User: The target is a homing endonuclease LAGLIDADG domain-containing protein from a Poribacteria bacterium.

Target sequence: MNFVDAVRSTPEIANGLKAGLQALGANSNKVKGYVPRDLKGSVDIDTCLKYLYPNDPRWDYVFGYKNNIYYVEVHQGKISEVESVIAKFNWLRRWCQGTKLEDLKDRSTYHWVSTKGTDTIRKGSRHRRRLDQNGIHGPSSGLRPDTIP

Starting minibinder: VLDEEFSRLVAEAISPEEFRRYYGEYLRPALEYIRKNFRSGELSADQVRELARLALAVARRRAAQ

The predicted pose of the binder on its target:
């Protein structure tokens, strides 16, 4: 199962699959340092699912690159927003369990990319531990997918 | 309260029994938002049919969790 197959097998988002990073719109400039032909496509999860989950804390985007899956939340990079980002992550994980994207969980990473200014969230702090327990990278001003293990 | 046309489109995808079973907790937020965007012209009748079908599938999955 590859990224494109998983998206196409998920009726809720299948019609939202875009080439490259097009689904990220203006936020595509937050993803850098990639080889363009290795992009597998992207989905604006928030917009695709707004009618089905209008009151839920939806995560923003996902894209495929090489053999890996990158979930991107573009969100104010303030420490006061940590709980909101975790809530969106928890929603995303529950939603994925009902889709073929769950089959790709082991190749998936989750990234908080800041909209402006990026607070330092200290190592060892309660917030850093909670983000790390969930596997949430960032907040950071950008994402370089080839640097993610 | 649904418009008559909207109600007919939803009834094509969701039976009265399914509506009663899932509406309060699982269907209402989605159907209210779909109706709003149908009335505004953002969504076509075909889009409403598709979304209603998907909303029922989502409701069934959430109720089973």
């Amino acid at each position: 199962m590859n990224f494109v197959d998983a998206v196409r097998s998920t009726p809720e988002i299948a019609n939202g699959l875009k080439a490259g990073l097009q689904a990220l719109g203006a936020n595509s400039n937050k993803v850098k340092g990639y080889v363009p032909r290795d992009l597998k496509g992207s989905v604006d999860i928030d917009t695709c699912l707004k009618y089905l989950y209008p009151n839920d804390p939806r995560w923003d985007y996902v894209f495929g690159y090489k053999n890996n899956i990158y979930y991107v939340e573009v969100h104010q990079g303030k420490i006061s927003e940590v709980e909101s980002v975790i809530a969106k992550f928890n929603w995303l994980r529950r939603w994925c369990q009902g889709t073929k994207l769950e089959d790709l969980k082991d190749r998936s990473t989750y990234h908080w990319v800041s909209t402006k200014g990026t607070d330092t969230i200290r190592k060892g702090s309660r917030h850093r531990r909670r983000l790390d327990q969930n596997g949430i990278h960032g907040p950071s001003s950008g994402l370089r997918p080839d640097t993610i293990p | 309260v649904l418009d008559e046309e909207f109600s007919r489109l939803v009834a094509e995808a969701i039976s009265p029994e399914e509506f009663r079973r899932y509406y309060g907790e699982y269907l209402r937020p989605a159907l209210e938002y779909i109706r709003k965007n149908f009335r505004s012209g953002e969504l076509s009748a075909d889009q409403v049919r598709e979304l209603a079908r998907l909303a029922l599938a989502v409701a069934r999955r959430r109720a089973a969790q």

Reply: All structures and outcomes here come from computed models of the interface, not from measurements.

User: What does P29→A/E42→K/L51→M do to the starting binder, our reference? Its P29 rests on target P54, E42 grazes target Y51, and L51 touches target Y51 and L52.

Reply: Predicted binding is greatly reduced. Binder M51 keeps only Y51, while A29 and A30 lose their target contacts. Thinner nonpolar packing may outweigh the new hydrogen bonds to target L52 and N15.

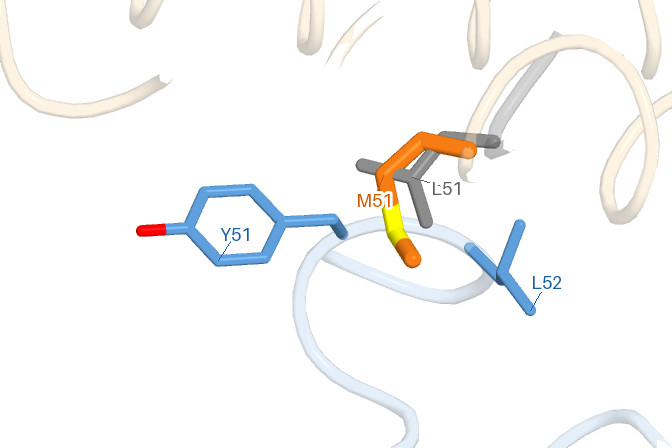
Binder L51→M beside target Y51 and L52, with the old side chain gray, the new orange and target residues blue. These views use one predicted model apiece and draw its polar contacts as dashes; the discussion ignores those that don't recur across predictions.

User: And L54→V/A55→H/R62→Y? Binder L54 lies against target P11 and L52, A55 brushes L52, and R62 forms a salt bridge with target D56.

Reply: Predicted affinity falls sharply, and the binder cannot be placed reliably. Shortened packing, crowding or the lost charge could each contribute.

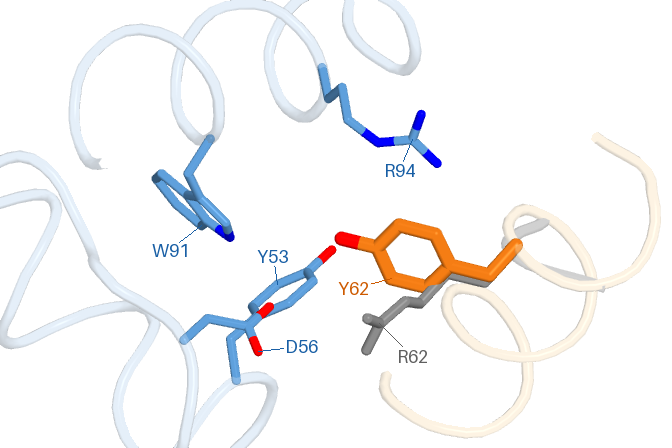
Binder R62→Y, laid onto the earlier pose, with target Y53, D56, W91 and R94.

User: How about A55→V/Q65→S? Binder A55 and Q65 only skim target L52 and R94, respectively.

Reply: This design is far inferior by the score. Binder V55 meets L52, and S65 has no lasting partner. The contacts hardly explain such a drop, though valine suits helices less than alanine does.

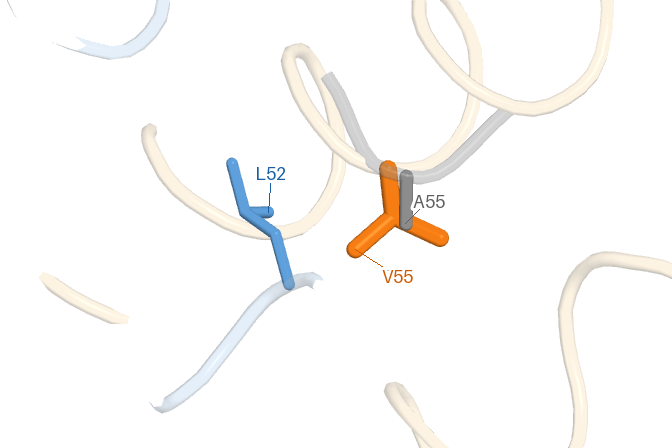
Binder A55→V with target L52.

User: What about Y33→N/N37→L/E42→D? Binder Y33 spans target K50, Y51 and P54, while N37 touches Y51 and E42 grazes it.

Reply: These edits are predicted to be very harmful, leaving no dependable pose. Losing the broad aromatic ring is a plausible cause, but it is not tested alone.

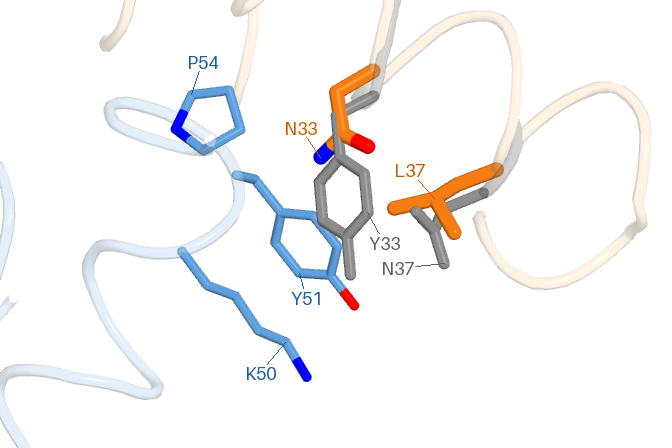
Binder Y33→N/N37→L with target K50, Y51 and P54.

User: Take L54→I/R61→N. Binder L54 contacts target P11 and L52. R61 pairs with target E12, hydrogen-bonds to Y53 and lies against G98.

Reply: Predicted binding is much reduced, and the placement is uncertain. Asparagine lacks arginine's reach and charge, and isoleucine's branching may also fit poorly.

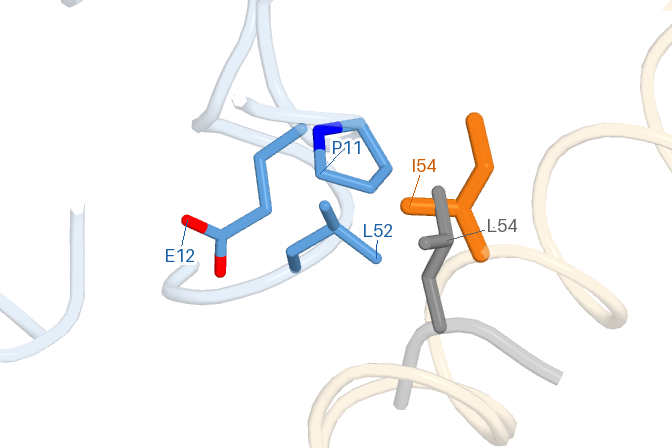
Binder L54→I with target P11, E12 and L52.

User: What of N37→W alone? Binder N37 sits against target Y51.

Reply: It is predicted to diminish binding severely. No convincing complex emerges, suggesting too little room for tryptophan there.

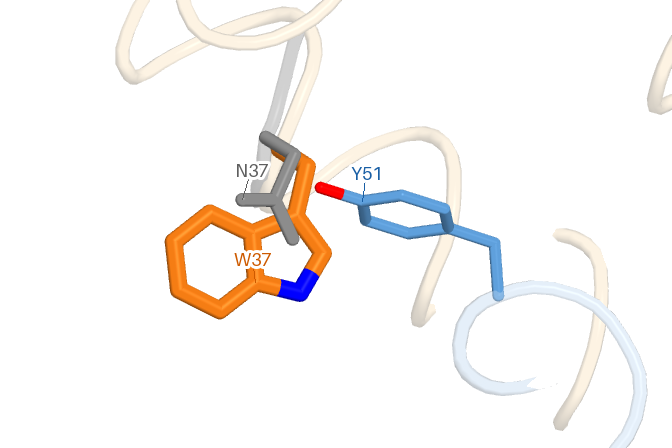
Binder N37→W with target Y51.

User: And A30→P, where the binder's alanine touches target L52?

Reply: Predicted binding is improved, and this becomes the reference. Binder P30 still touches L52, while R61 leaves target G98, so the contacts do not explain the gain. Proline's rigidity may shape the second helix favorably.

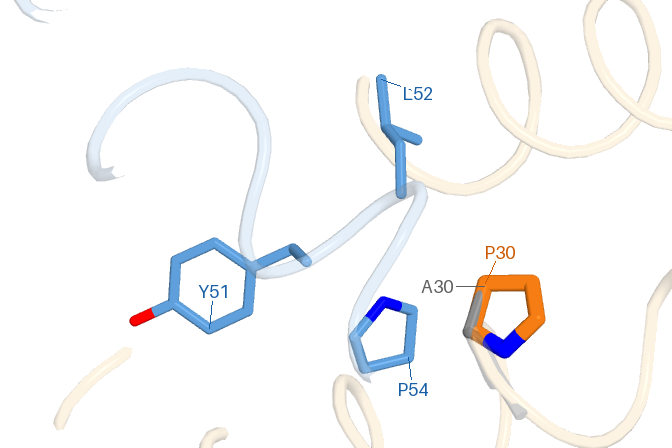
Binder A30→P with target Y51, L52 and P54.

User: What does E25→K do? Binder E25 has no consistent target partner.

Reply: It is predicted to be harmless, with no real gain, so the reference stays. Lysine finds no partner either, which probably explains why reversing the charge matters little.

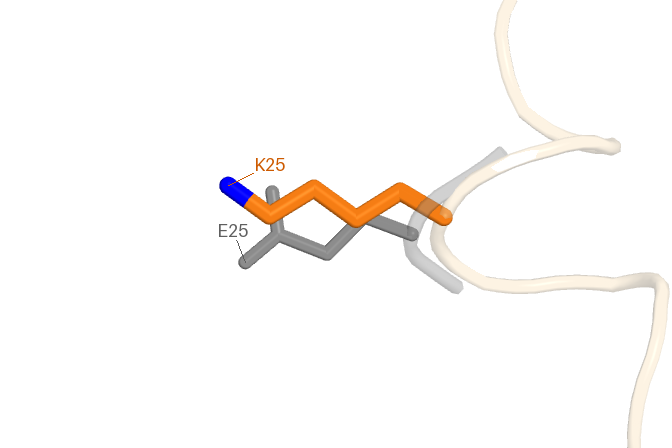
Binder E25→K, with no target residue near enough to draw.

User: How does I34→L/V58→R fare? Binder I34 leans on target Y51, and V58 on target Y53.

Reply: Predicted affinity drops steeply, with no trustworthy pose. Arginine may be too long for this spot, though the leucine could also be responsible.

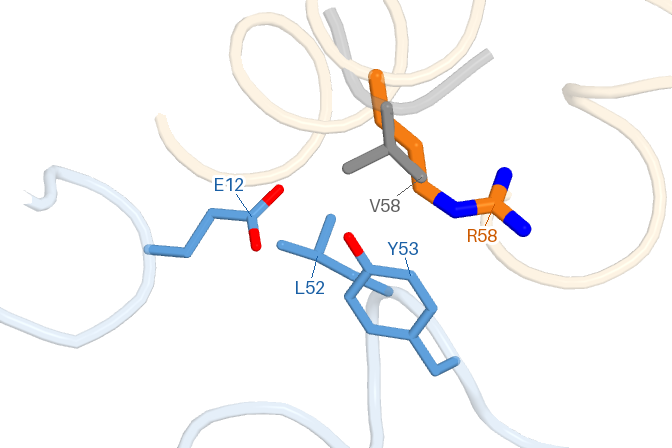
Binder V58→R with target E12, L52 and Y53.

User: Consider F19→M/P29→S. Binder F19 makes no regular target contact, and P29 now only brushes target P54 and N55.

Reply: The pair is predicted to boost binding and joins P30 in the reference. Binder S29 hydrogen-bonds to N55, R61 regains target G98, and M19 remains without a partner. The hydroxyl plausibly suits asparagine's polar amide, although M19 could help indirectly.

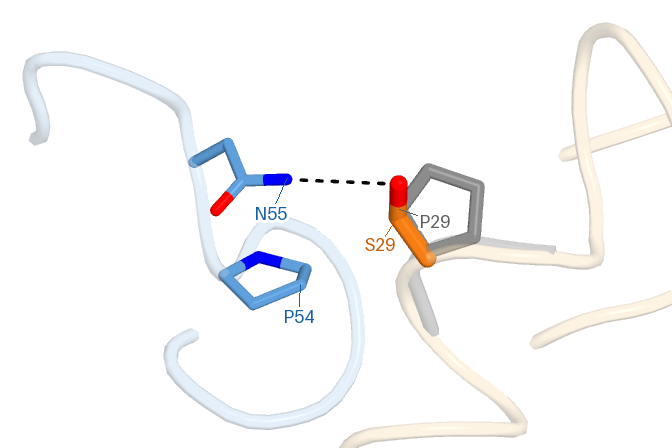
Binder P29→S with target P54 and N55.

User: What happens with P30→E? Binder P30 rests against target L52.

Reply: By the score it is far inferior, and its position on the target is unresolved. Alanine and proline both fit here, so a larger, charged group probably sits badly against leucine.

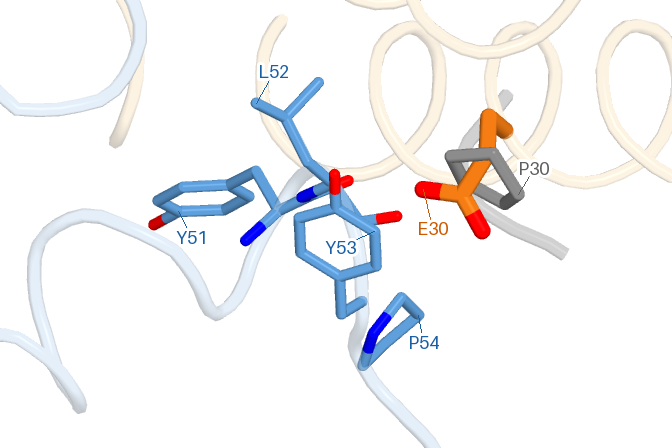
Binder P30→E with target Y51, L52, Y53 and P54.

User: And L51→F/R61→K? Binder L51 touches target Y51 and L52. R61 has its salt bridge to target E12, hydrogen bond to Y53 and contact with G98.

Reply: Predicted binding is reduced. Binder F51 keeps both partners, and K61 keeps E12 and Y53 but misses G98. Despite added packing from binder I34 and V58, lysine's smaller tip or phenylalanine's bulk may fit less well.

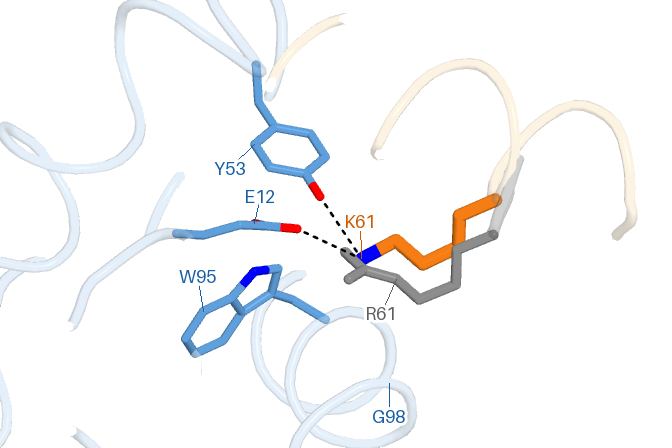
Binder R61→K with target E12, Y53, W95 and G98.

User: What about P16→A/A57→I/V58→S? Binder P16 and A57 have no stable target contacts, and V58 lies against target E12 and Y53.

Reply: Predicted affinity rises, and all three edits enter the reference. A16 has no target partner, but I57 reaches target P11 and S58 hydrogen-bonds to E12 and Y53. Binder R61 adds target T99 and the Q97 backbone, and R62 meets Y53, while L51 loses L52. Matching nonpolar and polar groups to their neighbors likely helps, though no edit is isolated.

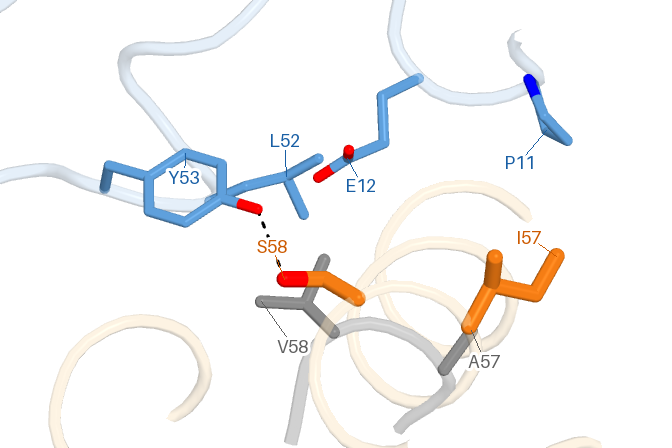
Binder V58→S/A57→I with target P11, E12, L52 and Y53.

User: How about E42→D/L54→K/R61→L? Binder E42 now pairs with target K50 and hydrogen-bonds to Y51, and L54 covers target P11 and L52. R61 engages target E12, Y53, W95 and Q97 through T99.

Reply: The combination is predicted to be strongly harmful. The binder shifts: K54 pairs with E12 and touches Y53, D42 loses its partners, and L61 merely grazes target R94. Binder R62 and Q65 also lose contacts. The new salt bridge apparently cannot replace leucine's packing and arginine's network.

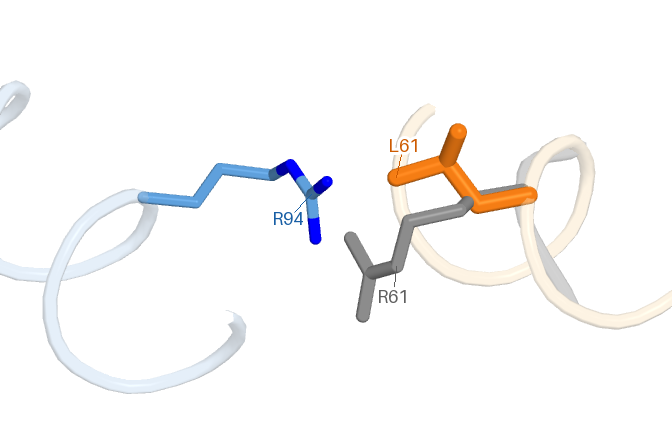
Binder R61→L with target R94, the old binder laid onto the new pose.

User: And E42→D/L51→Q/S58→L? Binder E42 holds target K50 and Y51, L51 touches Y51, and S58 hydrogen-bonds to target E12 and Y53.

Reply: Predicted binding is essentially unchanged, so the reference stands. D42 loses its partners, Q51 keeps Y51, and L58 nestles against target L52 and Y53. Binder L54 gains E12, while R61 trades its Y53, Q97 and T99 contacts for a G98 backbone bond. New packing may offset the lost polar bonds.

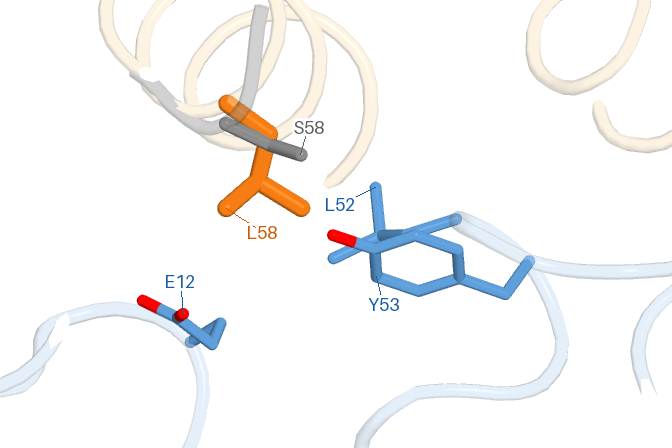
Binder S58→L with target E12, L52 and Y53.

User: What does Y26→M/P30→A/Q65→R do? Binder Y26 has no persistent target contact, P30 meets target L52, and Q65 lies against target Q97, hydrogen-bonding to its backbone.

Reply: Predicted affinity falls a long way. M26 reaches target L52 and Y53, A30 keeps L52, and R65 bonds to the target R94 backbone. However, the binder's S29, I57 and R61 lose their links to target N55, P11 and Q97, respectively. Undoing the helpful proline probably contributes.

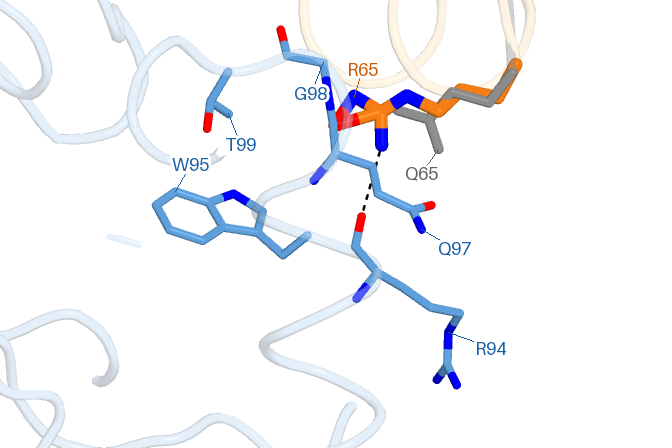
Binder Q65→R with target R94, W95, Q97, G98 and T99.

User: Which design is best overall, and what does this target want?

Reply: The best carries P16→A/F19→M/P29→S/A30→P/A57→I/V58→S. Its predicted binding is greatly improved over the start, and its interface is modelled with confidence.

Final sequence: VLDEEFSRLVAEAISAEEMRRYYGEYLRSPLEYIRKNFRSGELSADQVRELARLALISARRRAAQ

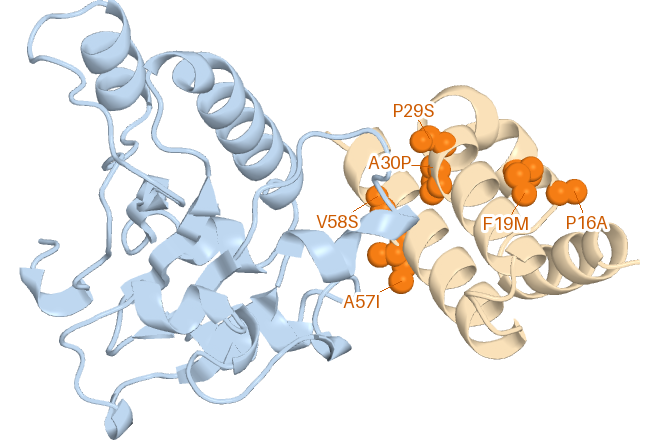
The whole final complex, with the target pale blue, the binder pale orange and side chains that differ from the start as orange spheres.

The predictions favor close packing over target Y51, L52, P54 and P11. The binder supplies this with proline at 30, aromatic Y33, modestly sized N37, leucines at 43, 51 and 54, and isoleucine at 57. Proline at 30 is the only gain traced to a single edit.

Around that patch, they favor serine at binder 29 for target N55, serine at 58 for target E12 and Y53, and arginine at 61 to link E12, Y53 and the backbone at W95 and Q97. Binder E42 and Q65 add polar contacts at the edges. There is some latitude, since aspartate at 42, glutamine at 51 and leucine at 58 are tolerated together.

The clearest things to avoid are tryptophan at binder 37 and glutamate at 30. Every design replacing binder Y33, L54, A55, R61 or Q65 also loses predicted affinity, though always alongside other edits, so their individual importance is less certain.